Client: What stands out in the site on this target, the heat shock protein Hsp15 from Geminicoccaceae?

Consultant: An arginine, whose positively charged side chain projects from a strand next to a patch of valines. The structures and outcomes we discuss are all computed, with each effect inferred by comparing predicted interfaces, and none is measured.

Client: The target sequence is: MNASELRLDKWLWHARFARSRDKAAALIQERKVRINGQLATKLHHRLRLGDVVVLNDPSAIRVMRVRGLGLRRGSATDAVELYETLAVETA

The starting design, an 87-residue minibinder, is: QRRQIVVVIRQLLPNLSEETAERLVRRARRIVRRYRRRHRGRGESERDLRRDLRRLIREFARENGQRGDQDEDEVLRALMNYFRRLQ

Backbone model:
């Protein structure tokens, strides 16, 4: 019986796009994250399975569909199972 | 892949239809090709290319009701990355 949603900042940390919860918060506060085409402005935005996340970091612009939320921050192998990469434009 | 860049553009400029985003990429390609031909030997700076692409992005965004200069910079970065890989 898993939750149907997870806070955006926690998901970024679980998916290993940030090394810590503080770094995940920074990504959102720096306007680097979009959900379903809209800029994410709150750390506690609720992600759900099937949402599309855009992460715009210096090394790449990544578009990902949420495939899992994760009960915890797991291994790198666990992290890649939480999303499906739809597109990447690397620097 | 052309499909990937269209997906990125539509996420950054969500008011653009798939067809409109494809047109943006096609027009951007023509601009890049013109720039490459004119700078084959030595050059005008990449600054001119960025300026022309930014103007194109702004035109498409405005015609489709998009707002925000930050969206323009993100689209420009995506297009520059895309075309750099096609060299």
């Amino acid at each position: 019986m898993n939750a149907s949603e997870l806070r955006l900042d926690k998901w970024l940390w679980h998916a290993r796009f940030a090394r810590s919860r503080d770094k995940a918060a920074a990504l959102i506060q720096e306007r680097k994250v979009r959900i379903n085409g809209q800029l994410a402005t709150k750390l506690h935005h609720r992600l759900r399975l099937g949402d599309v996340v855009v992460l715009n970091d210096p090394s790449a612009i990544r578009v990902m569909r949420v495939r899992g939320l994760g009960l915890r921050r797991g291994s790198a192998t666990d992290a890649v199972e939480l999303y499906e990469t739809l597109a990447v434009e690397t620097a | 892949q052309r499909r990937q860049i269209v997906v990125v553009i539509r996420q950054l400029l969500p008011n653009l239809s798939e067809e409109t985003a494809e047109r943006l990429v096609r027009r951007a390609r023509r601009i890049v090709r013109r720039y490459r031909r004119r700078h084959r030997g030595r050059g005008e700076s990449e600054r001119d290319l960025r300026r022309d692409l930014r103007r194109l992005i702004r035109e498409f965004a405005r015609e489709n009701g998009q707002r925000g200069d930050q969206d323009e910079d993100e689209v420009l970065r995506a297009l520059m990355n895309y075309f750099r890989r096609l060299q």

How do they meet?

Consultant: That arginine is the target's Arg34. The binder's first helix lies against it and against target Val52, Val54, Val63, Ala87 and Glu89. Its fourth helix makes mostly polar contacts with target Arg31, Arg34, Asn56 and Glu89.

Client: How does the binder fare with V8N+R85K?

Consultant: It comes out behind the start, with no reliable placement on the target. Binder Val8 rests against target Val63, and binder Arg85 forms a salt bridge with target Glu89. Lysine keeps the charge, while asparagine puts an amide on a greasy surface, but either change could be responsible.

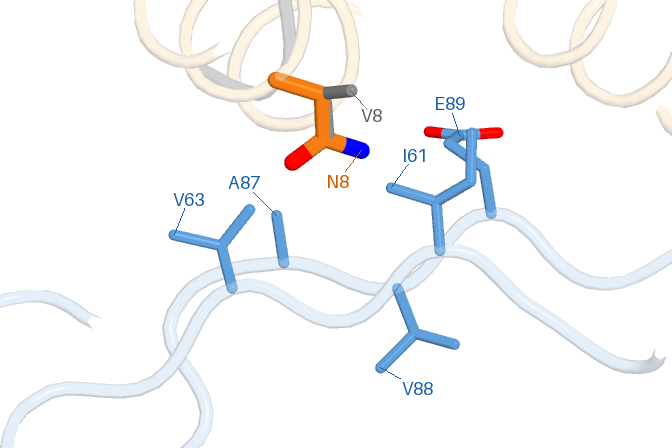
V8N, overlaid on the earlier pose near target Val63, Ala87 and Glu89, with the old side chain gray, the new one orange and target residues blue. Throughout, dashed lines are the polar contacts of just the one model drawn; some don't hold up in repeat predictions, and the text doesn't count them.

Client: What about P14K+R77Y?

Consultant: That also falls behind the start in the prediction. Binder Pro14, in a loop, grazes target Gly37, and Arg77 in the fourth helix hydrogen-bonds to target Asn56. The variant's pose is uncertain, so I can only suggest that the loop loses rigidity or the aromatic ring fits poorly.

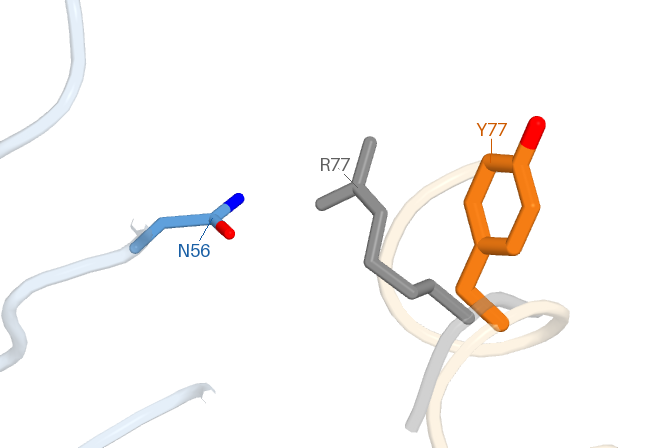
R77Y beside target Asn56.

Client: And R77K+N81L, both in the fourth helix?

Consultant: This design comes out ahead and becomes the running best. Binder Lys77 keeps the hydrogen bond to target Asn56, nestles against Asn56 and Ile61, and bonds to the backbone of Asp57. Binder Leu81 retains asparagine's contacts with target Thr90 and Ala91 and adds Ala60 and Glu89. Both seem to fit more closely, although binder Glu74 loses some packing against target Asn56.

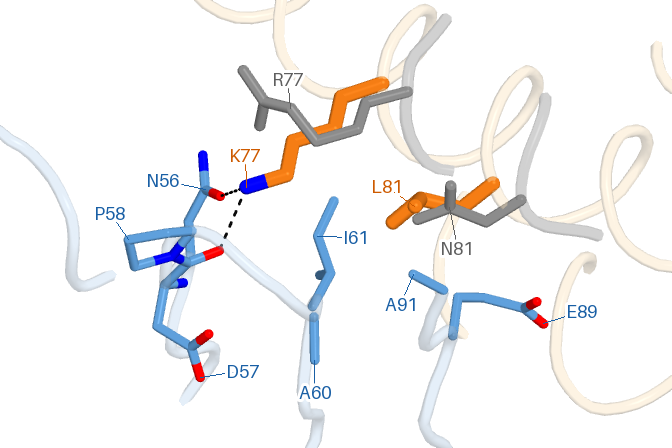
R77K+N81L among target Asn56, Asp57, Ala60, Ile61, Glu89 and Ala91.

Client: What does V7I do on top of that?

Consultant: The prediction puts it ahead, so it is carried forward. In the first helix, binder Ile7 leans on target Ala87 just as valine does. Its extra carbon may fill the space better, though no new partner appears and binder Gln70 loses a hydrogen bond to target Arg31.

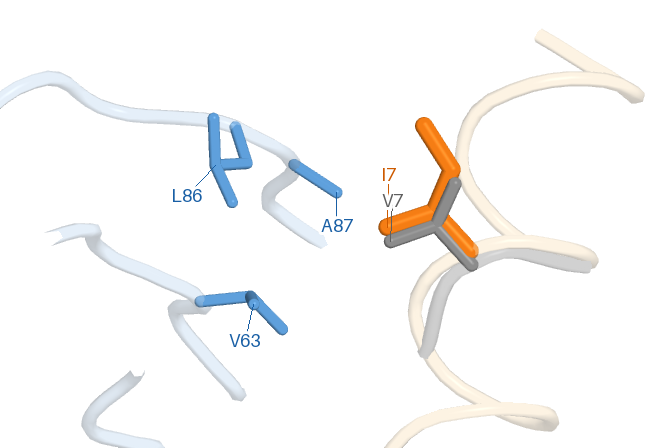
V7I near target Val63, Leu86 and Ala87.

Client: Next is R29A+E74D.

Consultant: It comes out ahead, and both changes stay. Binder position 29, in the second helix, has no lasting target contact as either residue. Binder Asp74 preserves glutamate's salt bridge to target Arg34 and hydrogen bond to Asn56. A shorter acid might hold them with less flexibility, but the contacts do not explain the gain.

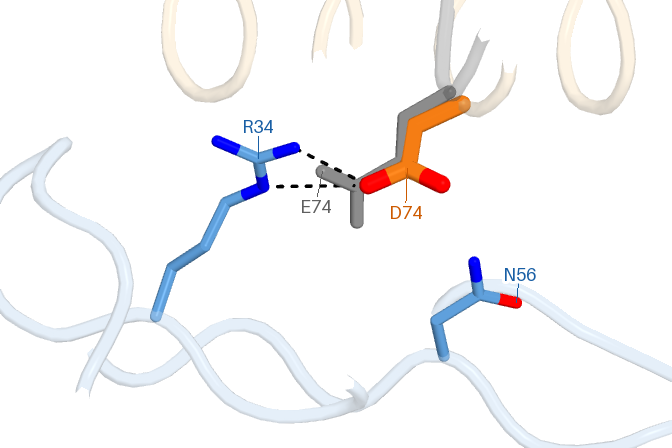
E74D with target Arg34 and Asn56.

Client: How does Q4M compare?

Consultant: It lands behind the running best. Binder Gln4, in the first helix, lies against target Ala87 and, in the running best, hydrogen-bonds to the backbone of Val88. Methionine keeps the packing but has no amide, and the lost bond is a plausible cause.

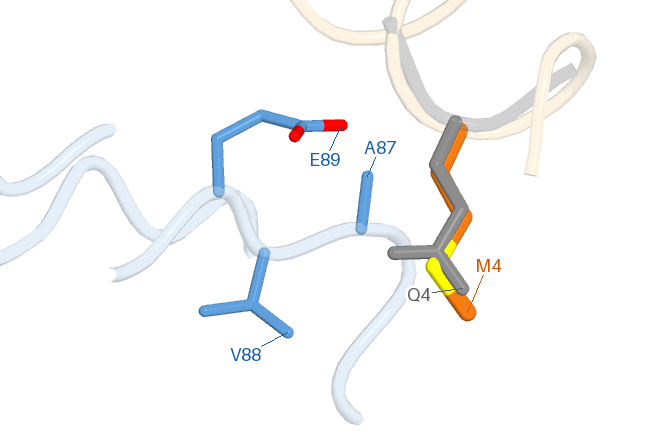
Q4M beside target Ala87, Val88 and Glu89.

Client: What happens with V8Y+K77L?

Consultant: The design drops far behind, and the prediction cannot place it with confidence. Tyrosine may be too bulky where binder Val8 meets target Val63. Leucine lacks the amino group through which binder Lys77 can bond to target Asn56 and Asp57. Either could upset the fit.

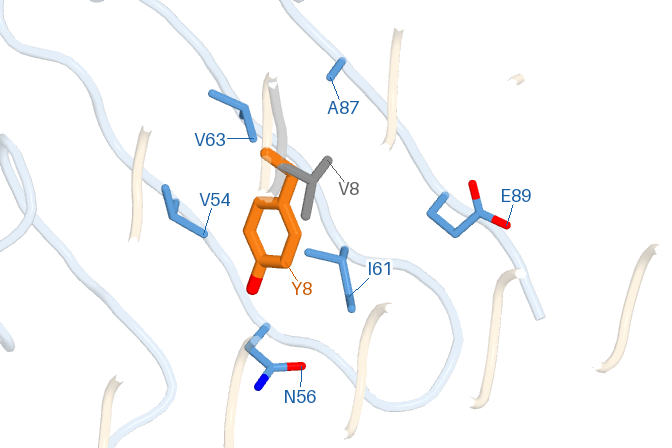
V8Y among target Val54, Asn56, Ile61, Val63, Ala87 and Glu89.

Client: And D69E+R84N?

Consultant: This pair comes out ahead and joins the running best. Both binder positions are in the fourth helix, and neither touches the target consistently before or after, so the contacts offer no explanation. Glutamate generally suits helices better than aspartate, but that is only a guess at the cause.

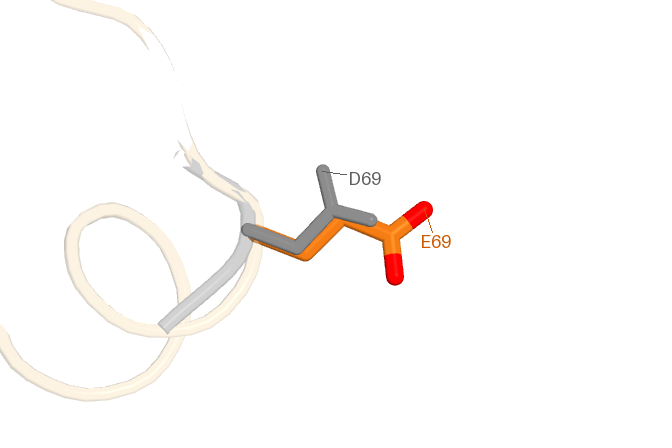
D69E, with no target residue near enough to be drawn.

Client: What about L12A+D74N+L81Y?

Consultant: That ends up far behind, without a dependable pose. Alanine shortens binder Leu12, which lies along target Arg34, and asparagine removes the charge that binder Asp74 pairs with the same arginine. Tyrosine adds bulk where binder Leu81 fits against target Ala60 and Glu89 through Ala91. Their effects cannot be separated.

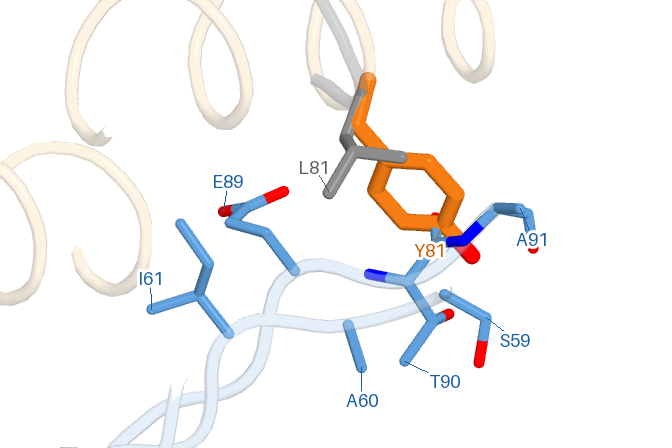
L81Y, overlaid on the earlier pose near target Ala60, Ile61, Glu89, Thr90 and Ala91.

Client: How does Q4N+K77A fare?

Consultant: It comes out far behind in the prediction. Binder Asn4 keeps glutamine's contact with target Ala87 and its bond to the Val88 backbone. Binder Ala77, however, gives up the bonds to target Asn56 and Asp57 and only brushes Ile61. That makes the missing lysine the likelier cause, though other contacts shift too: binder Gln11 leaves target Val52, and binder Leu81 trades target Glu89 for Ile61.

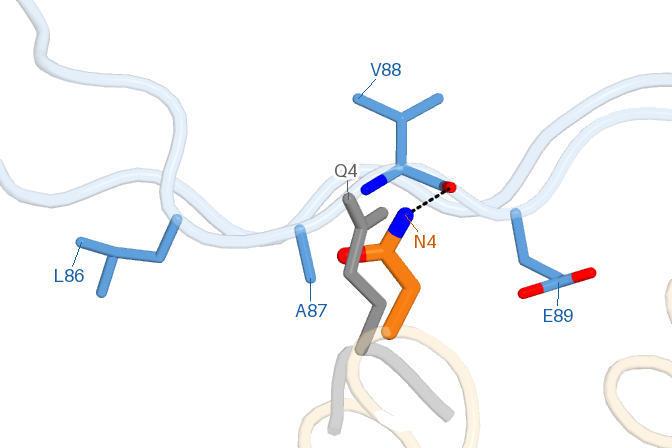
Q4N next to target Leu86, Ala87, Val88 and Glu89.

Client: And Q4I alone?

Consultant: It finishes far behind the running best. Like methionine, isoleucine at binder position 4 still touches target Ala87 but loses the bond to the Val88 backbone, which suggests that the amide matters. Its branching near the backbone may suit the helix less well, but the contacts do not show why it fares worse than methionine.

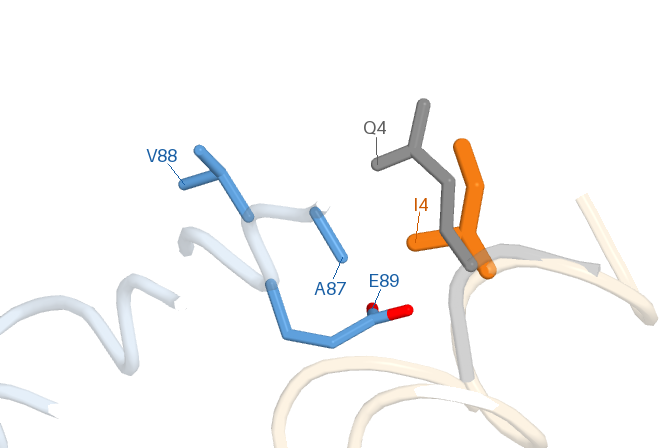
Q4I beside target Ala87, Val88 and Glu89.

Client: What comes of I5R+L12Q+R85S?

Consultant: The prediction puts it far behind. Binder Arg5 gains a salt bridge to target Glu89 but loses isoleucine's backbone hydrogen bond to it. Binder Gln12 hydrogen-bonds to target Arg34 in place of leucine's packing. Binder Ser85 gives up arginine's salt bridge to target Glu89 and its bond to the Thr90 backbone, and binder Gln4 lets go of target Val88. The new polar contacts, and some added packing elsewhere, apparently fail to compensate.

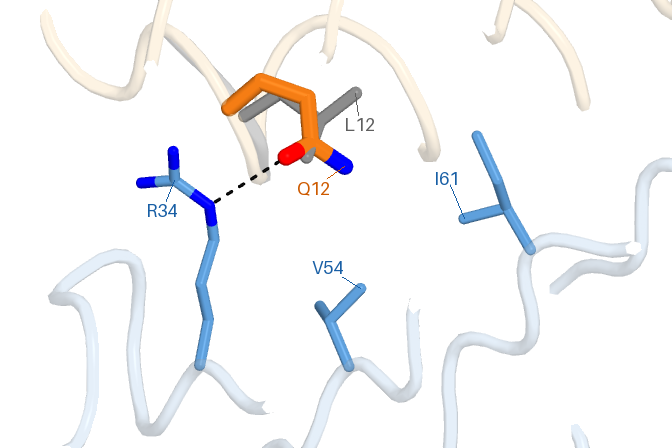
L12Q near target Arg34, Val54 and Ile61.

Client: And D71R+Y82K, in the fourth helix?

Consultant: This design also comes out far behind. Binder Asp71 forms a salt bridge with target Arg34, whereas arginine brings a like charge close to it, despite bonding to the Gly37 backbone. Binder Leu12 loses its contact with that target arginine too. Binder Lys82 touches target Glu89 as tyrosine does, so repulsion is the more evident suspect.

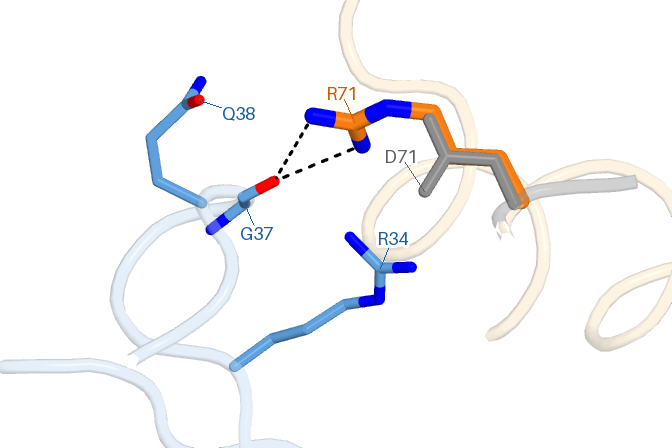
D71R with target Arg34, Gly37 and Gln38.

Client: What about D71H+D74G?

Consultant: It trails far behind. Binder His71 and the backbone of Gln70 hydrogen-bond to target Arg34, but the salt bridges from both aspartates are gone. Binder Gly74 also loses the bond to target Asn56 and may loosen the helix. Neutral hydrogen bonds seem a poor substitute for the acids.

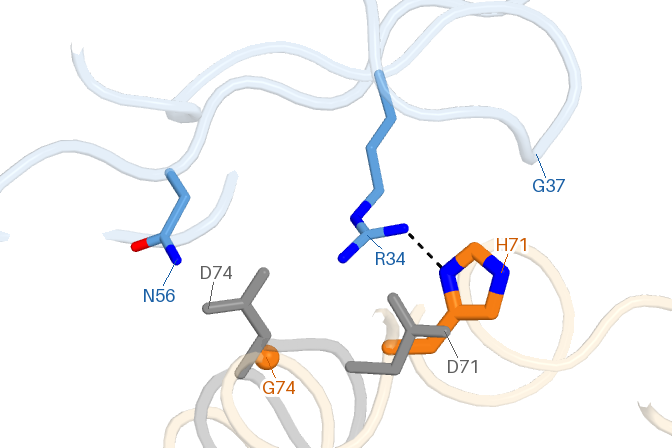
D71H+D74G around target Arg34, Gly37 and Asn56.

Client: How does Q4Y+A78G+R85V do?

Consultant: It comes out far behind, with no trustworthy pose. The changes remove the binder's Gln4 amide, which bonds to target Val88, and its Arg85, which engages target Glu89 and Thr90. Binder Ala78 only skims target Ile61 and Glu89, but glycine there could weaken the fourth helix. Any of these may contribute.

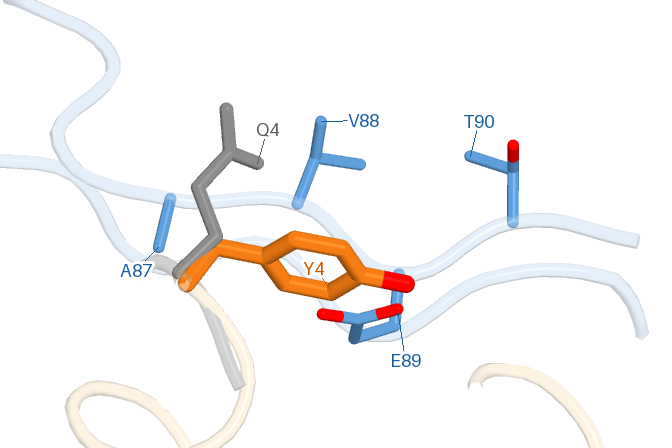
Q4Y, overlaid on the earlier pose near target Ala87, Val88, Glu89 and Thr90.

Client: And Q11K+Y82K?

Consultant: That falls far behind, again with an uncertain placement. Binder Gln11, in the first helix, covers target Val52, Val54 and Val63, where a charge would probably be costly to bury. Binder Tyr82 lies against target Glu89. Both designs with lysine at 82 fare badly, so its part cannot be ruled out.

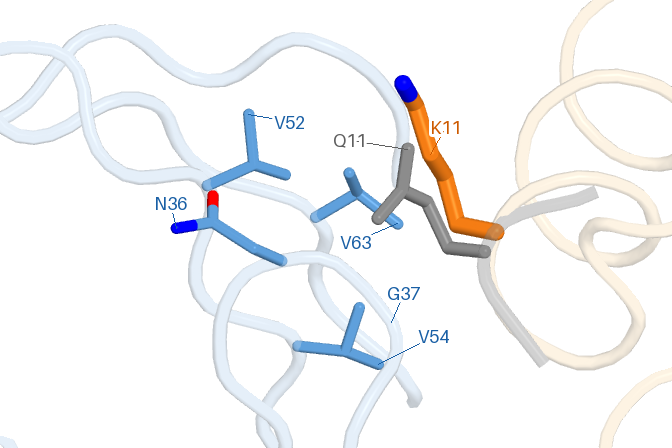
Q11K by target Asn36, Gly37, Val52, Val54 and Val63.

Client: What does I5L+V8T+L12I give, all in the first helix?

Consultant: It comes out ahead in the prediction and becomes the running best. Binder Leu5 keeps the backbone bond and packing with target Glu89, and binder Ile12 stays against target Arg34. Binder Val8 by now makes only glancing contacts, whereas the similarly sized threonine sits against target Val63 and Glu89. Binder Gln11 loses target Val63. These shape-preserving changes may refine the fit, but none can be credited alone.

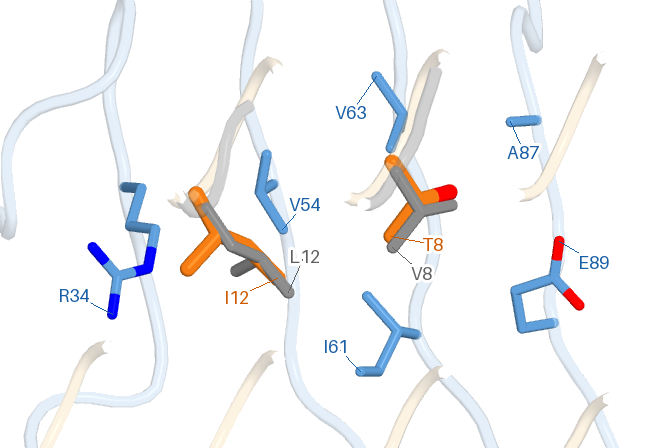
V8T+L12I among target Arg34, Val54, Ile61, Val63, Ala87 and Glu89.

Client: Which design is best overall?

Consultant: That last one, which carries I5L+V7I+V8T+L12I+R29A+D69E+E74D+R77K+N81L+R84N. It comes out far ahead of the start, with a confidently predicted interface.

Its sequence is: QRRQLVITIRQILPNLSEETAERLVRRAARIVRRYRRRHRGRGESERDLRRDLRRLIREFARENGQRGEQDEDDVLKALMLYFNRLQ

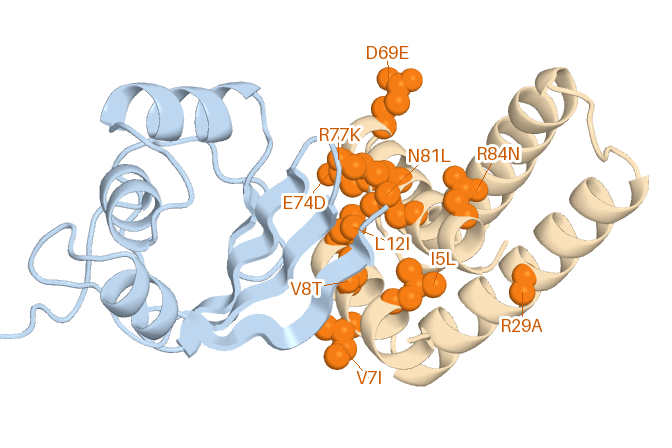
The final complex, with the target pale blue, the binder pale orange and the side chains that differ from the start as orange spheres.

Client: So what does this target want from a binder?

Consultant: The predictions favor acids at binder positions 71 and 74 facing target Arg34, with leucine or isoleucine at 12 alongside it. They favor lysine at binder 77, reaching target Asn56 and the Asp57 backbone, and leucine at binder 81 against target Ala60 and Glu89 through Ala91.

Along the binder's first helix, they favor glutamine at 4 for the target's Val88 backbone, and aliphatic side chains at 5 and 7 for target Glu89 and Ala87. Binder position 8 appears to suit a compact branched residue such as threonine, and 11 an uncharged one over the target's valines.

They disfavor hydrophobic replacements at binder 4, which has the most direct evidence. The other cautions rest on combined changes: avoid positive charge near target Arg34, neutralizing the binder's acids, replacing its Lys77 or Arg85 with uncharged residues, and placing bulky rings at 8 or 81. Whether any of these designs really binds remains unknown.